Side-chain replacements in a minibinder against an RNase H domain

The starting design was a 79-residue helical minibinder, modeled against an RNase H type-1 domain-containing protein from Candidatus Levybacteria. All structures and outcomes were computed, and none was measured by experiment.

Target sequence: MENSKTFMIYADGGARGNPGPAAYGFVIYDEQGSKVYEEGSAMGNATNNVAEYSAVVAALKYLVSSIQYPVSSIKFILDSKLVTEQLSGNWKIKNENLRNLYFTIKELEQKIGAKFIYSAVPREQNQEADRLVNAALDANLVEGS

Starting design: DAHTRLMEAIAQFFDQYRRRTASIPDLIDDAEVFIDEAKDLIAKMKAAGGSGRDRRYIRRLRVQLRRLRRAHRRLKRQQ

Computed backbone of the complex, before any changes:
Amino acid sequence: MENSKTFMIYADGGARGNPGPAAYGFVIYDEQGSKVYEEGSAMGNATNNVAEYSAVVAALKYLVSSIQYPVSSIKFILDSKLVTEQLSGNWKIKNENLRNLYFTIKELEQKIGAKFIYSAVPREQNQEADRLVNAALDANLVEGS
Amino acid sequence: DAHTRLMEAIAQFFDQYRRRTASIPDLIDDAEVFIDEAKDLIAKMKAAGGSGRDRRYIRRLRVQLRRLRRAHRRLKRQQ
């Protein structure tokens, strides 16, 4: 397996309730389109926006710990226009919890040193990350019964 | 461009708001961001000198700003 200079990461977060039980999910593809890693995880009570930011944090932590060579570019694909514009630096972040997660994301980005791109797609084009979110929520609910 | 991106995001917000498909805390947070971004964009367009297109864009943003403030107030009462 050759080192990958770029990664494409589909990420999603969701909550059942307002706020309520939440989870994140992400899938990482290398430059050949091969799946490198995927993860879905319950995260306790949160809002959808917090869960979506947390998906980005979790994916970046995986890359910092697991990729030990220089990476040129990383593209995140999410289904939230708000989140992608905020992470791109185009729109303000007023929520304190989101702002703290934003700073964590930017610190992790600096550690990786790649060019970061955040793009929004319709929900229908983010189904794999959404599936991981729902699987994590479903697994947590069953255990709590 | 900035006007188009913001108008599209506001439309998405109102679709979610009407359908009740987003959480109330998220809708409150989103509305607050869009109110601020609309105010900032209006200020930038006024400072750049008013073309006819800019005046039309400002008018449309002001309509959306009023709608956002109304929705924000309703959401805060439901919280």
């Amino acid at each position: 397996m050759e080192n990958s200079k770029t990664f494409m990461i589909y990420a999603d977060g969701g909550a059942r309730g307002n706020p309520g039980p939440a989870a994140y999910g992400f899938v990482i593809y290398d430059e050949q389109g091969s799946k490198v890693y995927e993860e879905g995880s319950a995260m306790g009570n949160a809002t959808n926006n917090v869960a979506e930011y947390s998906a980005v944090v979790a994916a970046l932590k995986y890359l910092v710990s697991s990729i030990q060579y220089p990476v040129s570019s990383i593209k995140f694909i999410l289904d939230s226009k708000l989140v992608t514009e905020q992470l791109s630096g185009n729109w303000k972040i007023k929520n304190e919890n989101l702002r703290n997660l934003y700073f964590t994301i930017k610190e992790l980005e600096q550690k990786i040193g790649a060019k970061f791109i955040y793009s929004a797609v319709p929900r229908e084009q983010n189904q794999e990350a959404d599936r991981l979110v729902n699987a994590a929520l479903d697994a947590n609910l069953v255990e709590g019964s | 461009d900035a006007h188009t991106r913001l108008m599209e995001a506001i439309a998405q917000f109102f679709d979610q708001y009407r359908r009740r498909t987003a959480s109330i805390p998220d809708l409150i947070d989103d509305a607050e961001v869009f109110i601020d971004e609309a105010k900032d964009l209006i200020a930038k367009m006024k400072a750049a000198g008013g073309s006819g297109r800019d005046r039309r864009y400002i008018r449309r943003l002001r309509v959306q700003l009023r709608r956002l403030r109304r929705a924000h107030r309703r959401l805060k009462r439901q919280q």

The binder met the target with its first two helices and the loop between them. On helix 1, Arg5 paired with target Glu85, while Leu6 and Ala9 lay against target Trp91. Loop residue Ser23 hydrogen-bonded to target Asn18. On helix 2, Asp26 and Asp30 made hydrogen bonds in the target's Thr47 to Asn49 stretch, and Val33 and Phe34 covered target Leu82. Farther along, Asp36, Glu37 and Asp40 faced the target loop bearing Trp91, Lys92 and Lys94. Each variant was built on the best design so far, called the baseline.

Variant 1. The modeled complex suggested that changing aspartate 29 to asparagine loosened binding relative to the starting design. On helix 2, Asp29 had rested against target Asn95, whereas Asn29 only grazed that residue and target Asn49, Leu82 and Leu98. The two side chains are nearly the same size, so the loss probably came from exchanging a charged hydrogen-bond acceptor for a neutral amide.

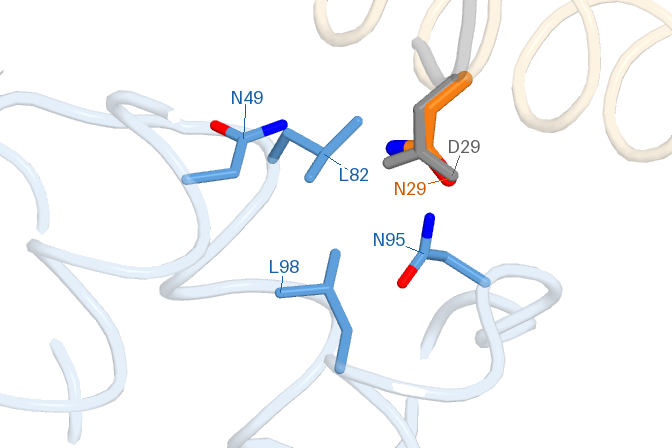
Aspartate 29 to asparagine, with the old side chain in gray, the new one in orange, and target Asn49, Leu82, Asn95 and Leu98 in blue. These views use one predicted model apiece and draw its polar contacts as dashes; the discussion ignores those that don't recur across predictions.

Variant 2. Against the baseline, alanine 9 to methionine together with glutamate 32 to threonine lowered predicted affinity sharply. Ala9 had fitted against target Lys81 and Trp91, while Glu32 on helix 2 had only brushed target Lys94. The variant could not be placed reliably on the target. Methionine may have overfilled a space suited to a methyl group, but the two effects could not be separated.

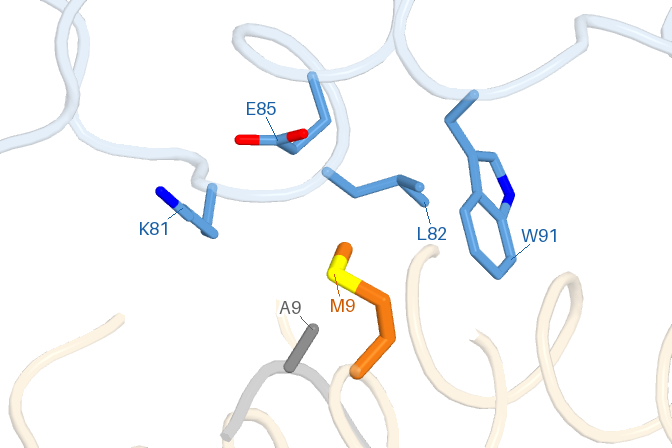
Alanine 9 to methionine, beside target Lys81, Leu82, Glu85 and Trp91.

Variant 3. Predicted binding strength for the aspartate 29 to glutamate variant seemed lower than for the baseline. Glu29 stayed against target Asn95 and added a hydrogen bond to target Asn49, and binder Asp26 gained one to target Asn48. These gains did not explain the decline. Since the charge was preserved, the shorter reach of aspartate may also have mattered.

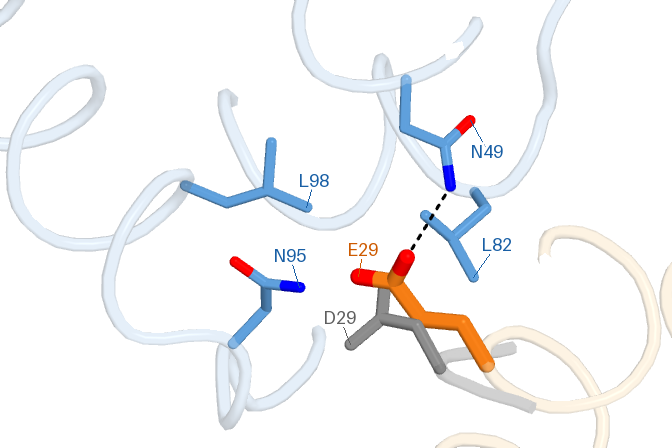
Aspartate 29 to glutamate, among target Asn49, Leu82, Asn95 and Leu98.

Variant 4. Modeling suggested that glutamate 37 to tryptophan greatly loosened binding compared with the baseline. Glu37 had lain along target Trp91 and hydrogen-bonded to the backbone of target Lys92, and no dependable arrangement emerged after the replacement. A bulky indole cannot accept hydrogen bonds as a carboxylate does, which plausibly made it a poor partner for this loop.

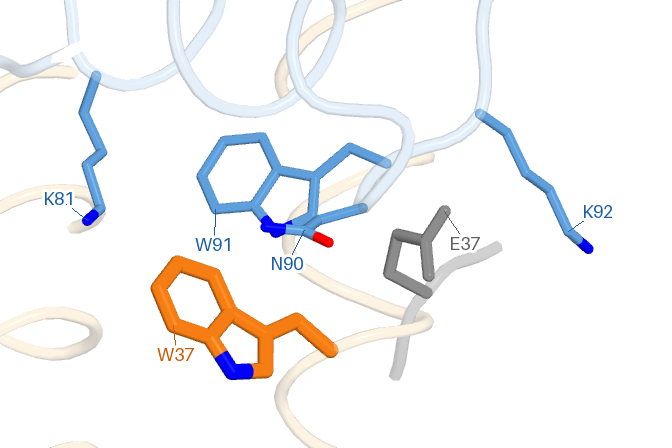
Glutamate 37 to tryptophan, near target Lys81, Asn90, Trp91 and Lys92.

Variant 5. Relative to the baseline, serine 23 to glutamate lowered computed affinity. The small loop serine had both touched and hydrogen-bonded to target Asn18. With glutamate the binder's placement was uncertain, so new contacts could not be assigned. A longer, charged side chain may have been hard to accommodate so close to the target.

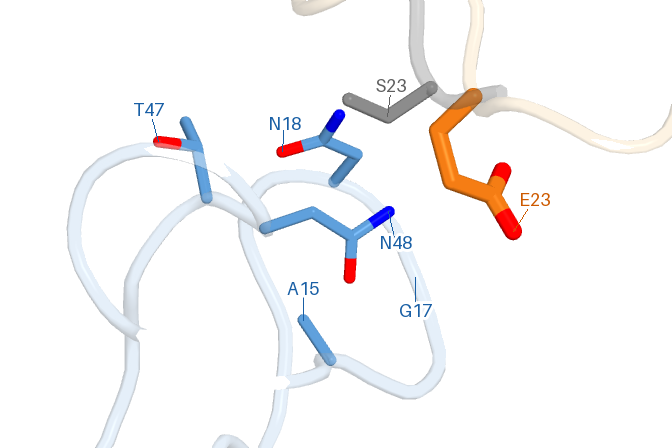
Serine 23 to glutamate, near target Gly17, Asn18, Thr47 and Asn48.

Variant 6. With alanine 22 to methionine and proline 25 to glutamate, predicted binding strength seemed higher than for the baseline. In the loop, Ala22 had lacked a consistent partner, and Met22 now lightly touched target Asn48 and Asn49. Near the start of helix 2, Pro25 had skimmed target Asn18 and Pro19, whereas Glu25 settled against target Thr47. Binder Gln12 gained hydrogen bonds to the backbone of target Asp79 and Lys81, while Ser23 lost its bond to target Asn18. The binder may have reseated itself, though neither replacement could be credited alone. Both were carried forward.

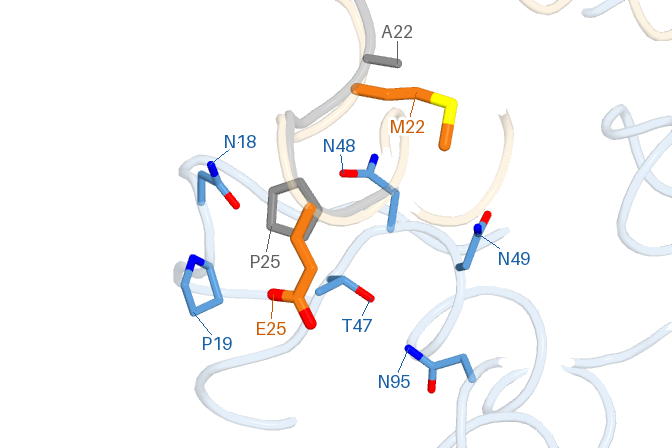
Alanine 22 to methionine and proline 25 to glutamate, with target Asn18, Pro19, Thr47, Asn48, Asn49 and Asn95.

Variant 7. The modeled complex suggested that threonine 21 to serine left binding about where the baseline had it. Loop residue Thr21 had made only glancing contact with target Asn48, and Ser21 hydrogen-bonded to it through the binder backbone. Such a bond needs no particular side chain, which may be why removing a methyl group mattered little. Thr21 stayed.

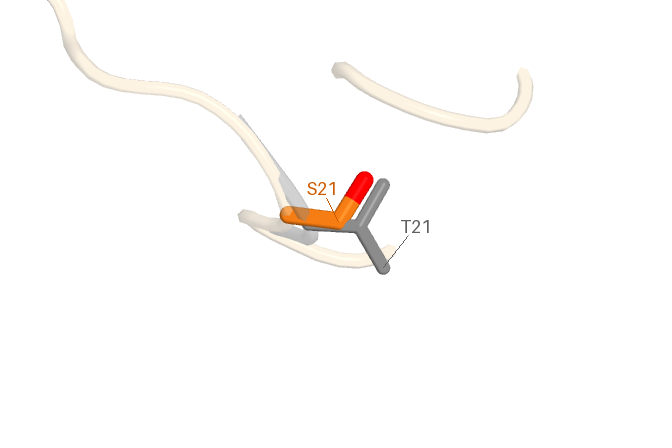
Threonine 21 to serine, with no target residue near enough to be drawn.

Variant 8. Histidine 3 to phenylalanine kept predicted affinity at about the baseline level. Neither side chain at this early helix 1 position made lasting contact with the target. The more hydrophobic ring apparently had no target surface to bury itself against, and it was not adopted.

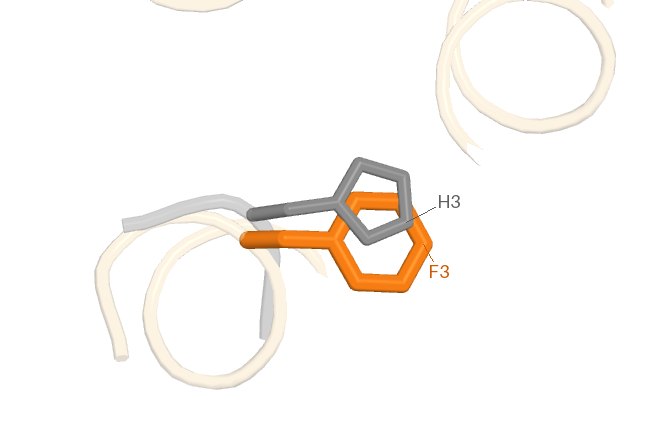
Histidine 3 to phenylalanine, with no target residue close enough to appear.

Variant 9. Computed binding strength for the variant combining arginine 5 to glutamate and valine 33 to tryptophan seemed far lower than for the baseline. Arg5 had leaned on target Lys81 and formed a salt bridge with target Glu85, while Val33 had nestled against target Leu82 and Lys94. The variant gave no trustworthy bound structure. Charge repulsion at position 5 and crowding at position 33 were both plausible causes, alone or together.

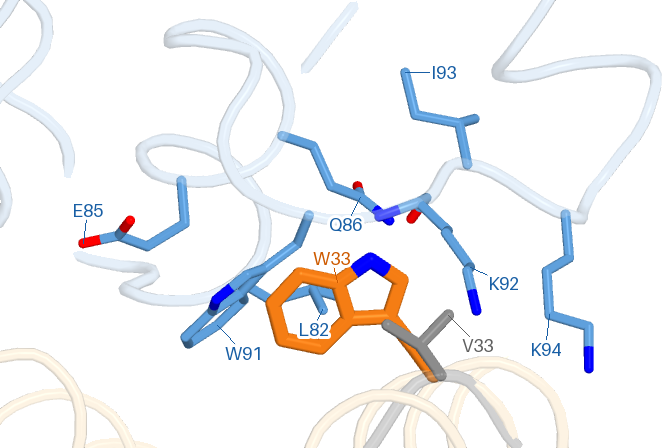
Valine 33 to tryptophan, laid onto the earlier design's pose near target Leu82, Gln86, Trp91 and Lys94.

Variant 10. Modeling suggested that leucine 6 to phenylalanine loosened binding relative to the baseline. Both side chains lay against target Trp91, so the ring found no new partner. Nearby on helix 1, Arg5 lost its contact with target Lys81 and Glu8 picked one up. The larger side chain may have nudged the helix into a less favorable position.

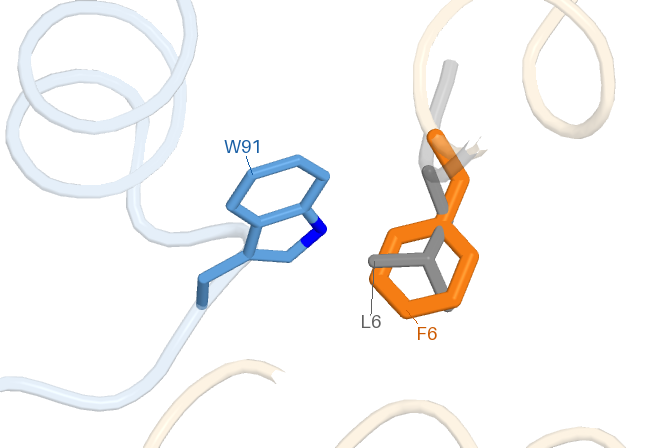
Leucine 6 to phenylalanine, next to target Trp91.

Variant 11. Compared with the baseline, glutamate 32 to aspartate left expected affinity essentially unchanged. Asp32 sat against target Lys94, which Glu32 had scarcely reached, and binder Met22 closed on target Asn48. Either acid offered a negative charge near the lysine, perhaps making the two interchangeable. Glu32 was retained.

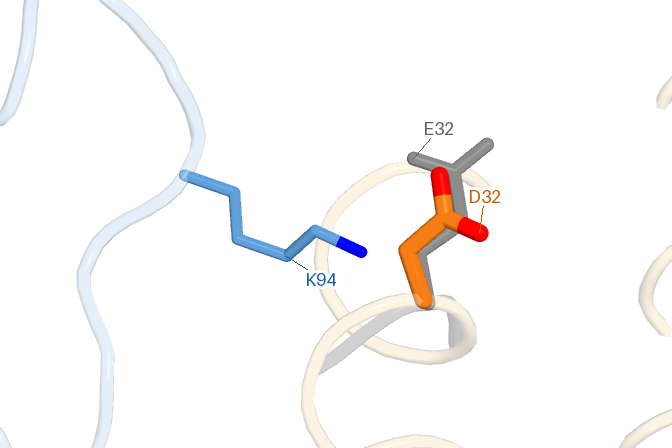
Glutamate 32 to aspartate, next to target Lys94.

Variant 12. Predicted binding strength for the aspartate 26 to histidine variant seemed far below that of the baseline. Asp26 had fitted against target Thr47 and Asn49, hydrogen-bonding to Thr47 and to the backbone of target Asn48 and Asn49. With histidine, the complex could not be modeled with confidence. A small carboxylate suits the exposed backbone amides at the start of a helix, and a larger, mostly neutral ring probably could not fill that role.

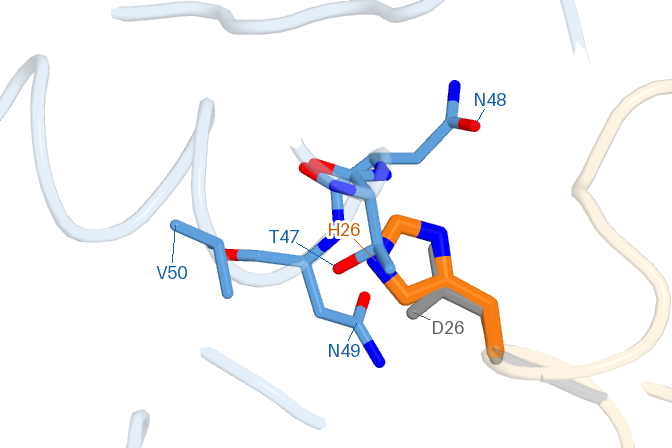
Aspartate 26 to histidine, laid onto the earlier design's pose beside target Thr47, Asn48, Asn49 and Val50.

Variant 13. The modeled complex suggested that isoleucine 24 to leucine tightened binding over the baseline. At the start of helix 2, Ile24 had only grazed target Asn18, whereas the backbone of Leu24 hydrogen-bonded to it. Binder Met22 also came to rest on target Asn48. Leucine branches farther from the main chain, which may have let the helix end and adjoining loop sit more comfortably. Leu24 joined the baseline.

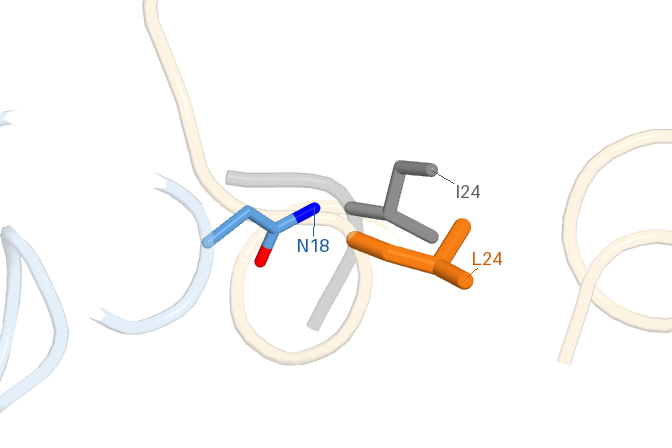
Isoleucine 24 to leucine, near target Asn18.

Variant 14. Against the new baseline, glutamate 37 to tyrosine lowered predicted affinity. Tyr37 still touched target Trp91 but lacked the hydrogen bond to the backbone of target Lys92. Binder Asp40 lost its salt bridge to that lysine and Glu25 left target Thr47, although the backbone of binder Thr21 gained a bond to target Asn18. As with tryptophan, an aromatic ring appeared unable to replace the carboxylate's polar interaction.

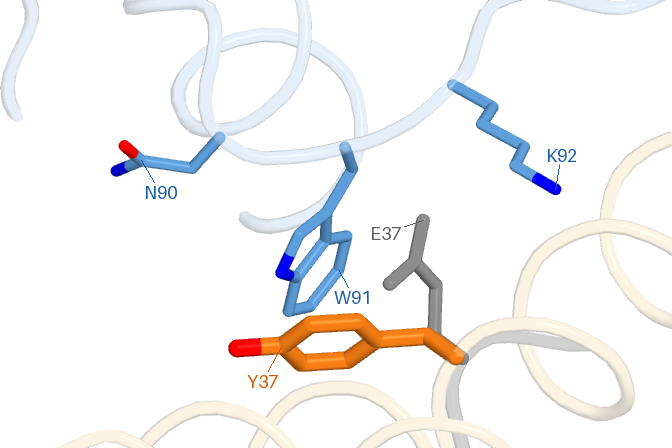
Glutamate 37 to tyrosine, beside target Asn90, Trp91 and Lys92.

Variant 15. Modeled binding strength for the glutamine 12 to histidine variant seemed much lower than for the baseline. From helix 1, Gln12 had hydrogen-bonded to the backbone of target Asp79 and Lys81, but His12 held no stable contact. Binder Thr21 and Met22 also lost their contacts with target Asn48. The flexible glutamine amide probably had a reach and geometry that the ring could not reproduce.

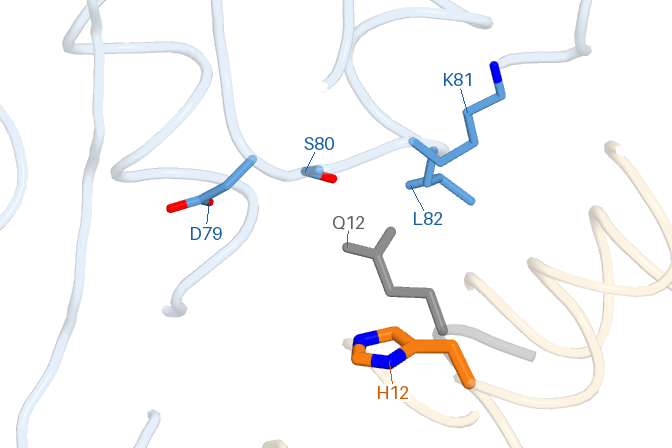
Glutamine 12 to histidine, near target Asp79, Ser80, Lys81 and Leu82.

Variant 16. Modeling suggested that aspartate 29 to tyrosine greatly loosened binding. In the baseline, Asp29 both touched and hydrogen-bonded to target Asn95. Tyr29 traded that bond for others to target Gln86 and the Lys94 backbone, and lay against target Lys94, Asn95 and Leu98. Meanwhile binder Thr21 and Met22 came away from target Asn48, and Val33 from target Lys94. The ring seemingly made its contacts at the expense of the wider fit, again pointing to a short acid here.

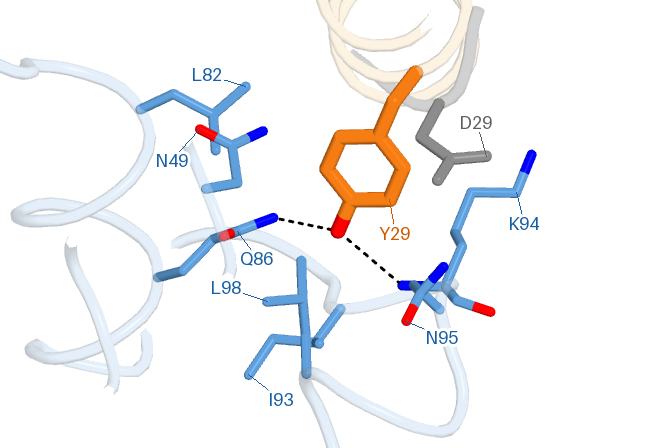
Aspartate 29 to tyrosine, among target Gln86, Lys94, Asn95 and Leu98.

Variant 17. Relative to the baseline, phenylalanine 34 to leucine raised predicted affinity. Leu34 kept both of the ring's hydrophobic partners, target Leu82 and Trp91, and binder Glu8 gained a salt bridge with target Lys81. The smaller side chain on helix 2 may have covered the same patch while letting helix 1 sit better. The replacement was carried forward.

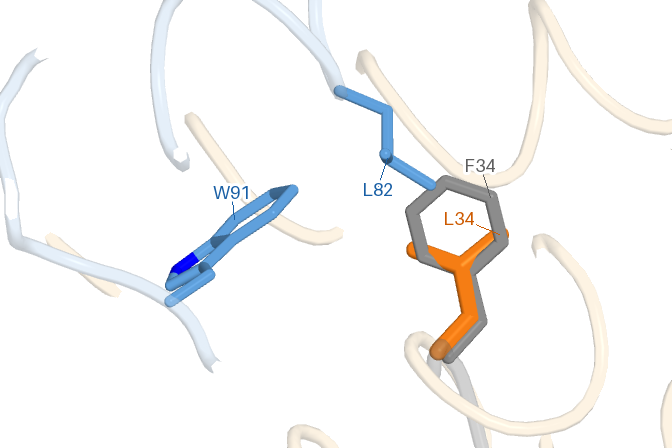
Phenylalanine 34 to leucine, beside target Leu82 and Trp91.

Variant 18. Computed binding strength for the arginine 5 to tryptophan variant seemed far lower than for the baseline. Arg5 had lain against target Lys81 and Glu85 and paired with the latter's charge. Trp5 kept only the packing against Glu85. Binder Ala9 also lost contact with target Lys81, while Glu8 pressed against it. Losing the salt bridge was a likely cause, perhaps compounded by the indole's bulk.

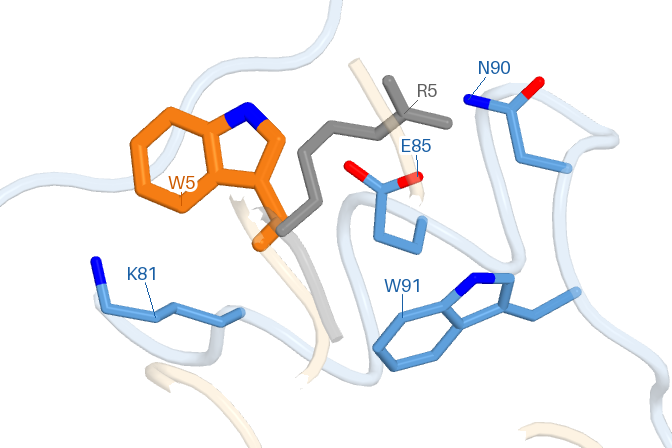
Arginine 5 to tryptophan, near target Lys81, Glu85, Asn90 and Trp91.

Variant 19. The modeled complex suggested that valine 33 to phenylalanine left binding much looser than in the baseline. Val33 had rested on target Leu82 and Lys94, but Phe33 met target Trp91 instead. Binder Leu6 and Leu34 both lost that tryptophan, and Leu34 also lost target Leu82, while Gln12 gained contact with target Ser80. The ring appeared to displace its neighbors from the hydrophobic patch.

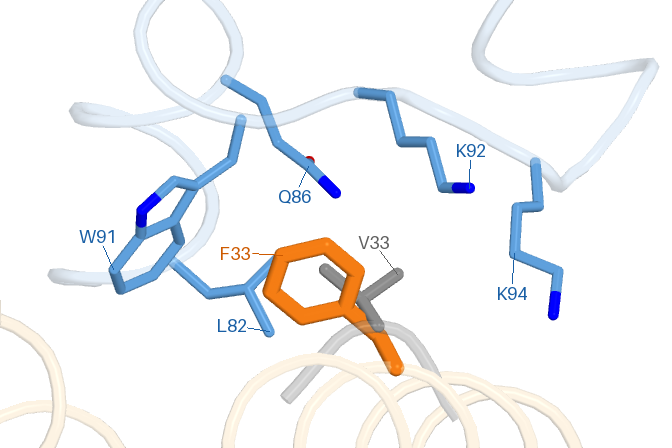
Valine 33 to phenylalanine, among target Leu82, Gln86, Trp91, Lys92 and Lys94.

The best design was variant 17, which carried alanine 22 to methionine, isoleucine 24 to leucine, proline 25 to glutamate and phenylalanine 34 to leucine. Its interface was modeled with confidence, and it was predicted to bind far better than the starting design.

Final design: DAHTRLMEAIAQFFDQYRRRTMSLEDLIDDAEVLIDEAKDLIAKMKAAGGSGRDRRYIRRLRVQLRRLRRAHRRLKRQQ

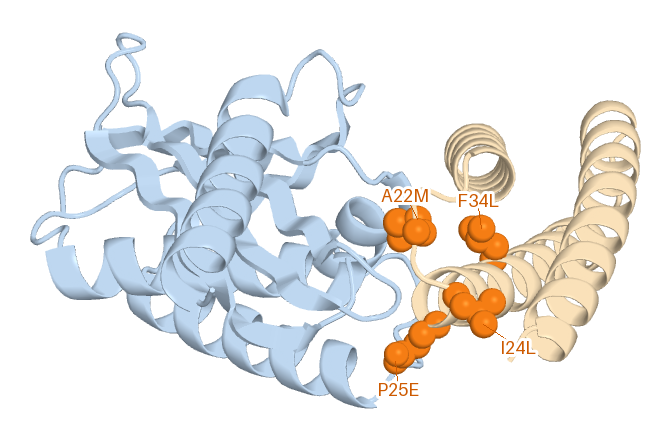
The whole final complex, with the target in pale blue, the binder in pale orange and the side chains that differ from the start as orange spheres.

The predictions favored modest hydrophobic side chains over target Leu82 and Trp91, supplied by binder Leu6, Ala9, Val33 and Leu34. Around that patch they favored closely fitted polar groups: Gln12, Asp26 and Glu37 bonding to the target backbone, and the short acid Asp29 beside target Asn95. Charges were complementary, with binder Arg5 opposite target Glu85, and binder Glu8, Asp36 and Asp40 opposite target Lys81, Lys94 and Lys92, although those three acids were never varied. Near target Asn18, Thr47 and Asn48, the preferred binder had a small Ser23, leucine at 24, and the Met22 and Glu25 pair.

Above all, the predictions argued against added bulk. Aromatic rings at binder positions 5, 6, 12, 26, 29, 33 and 37 all weakened modeled binding, and exchanging the ring at 34 for leucine strengthened it. Lengthening or neutralizing Asp29 was also disfavored, and extra contacts at one position were no assurance of a better predicted fit overall.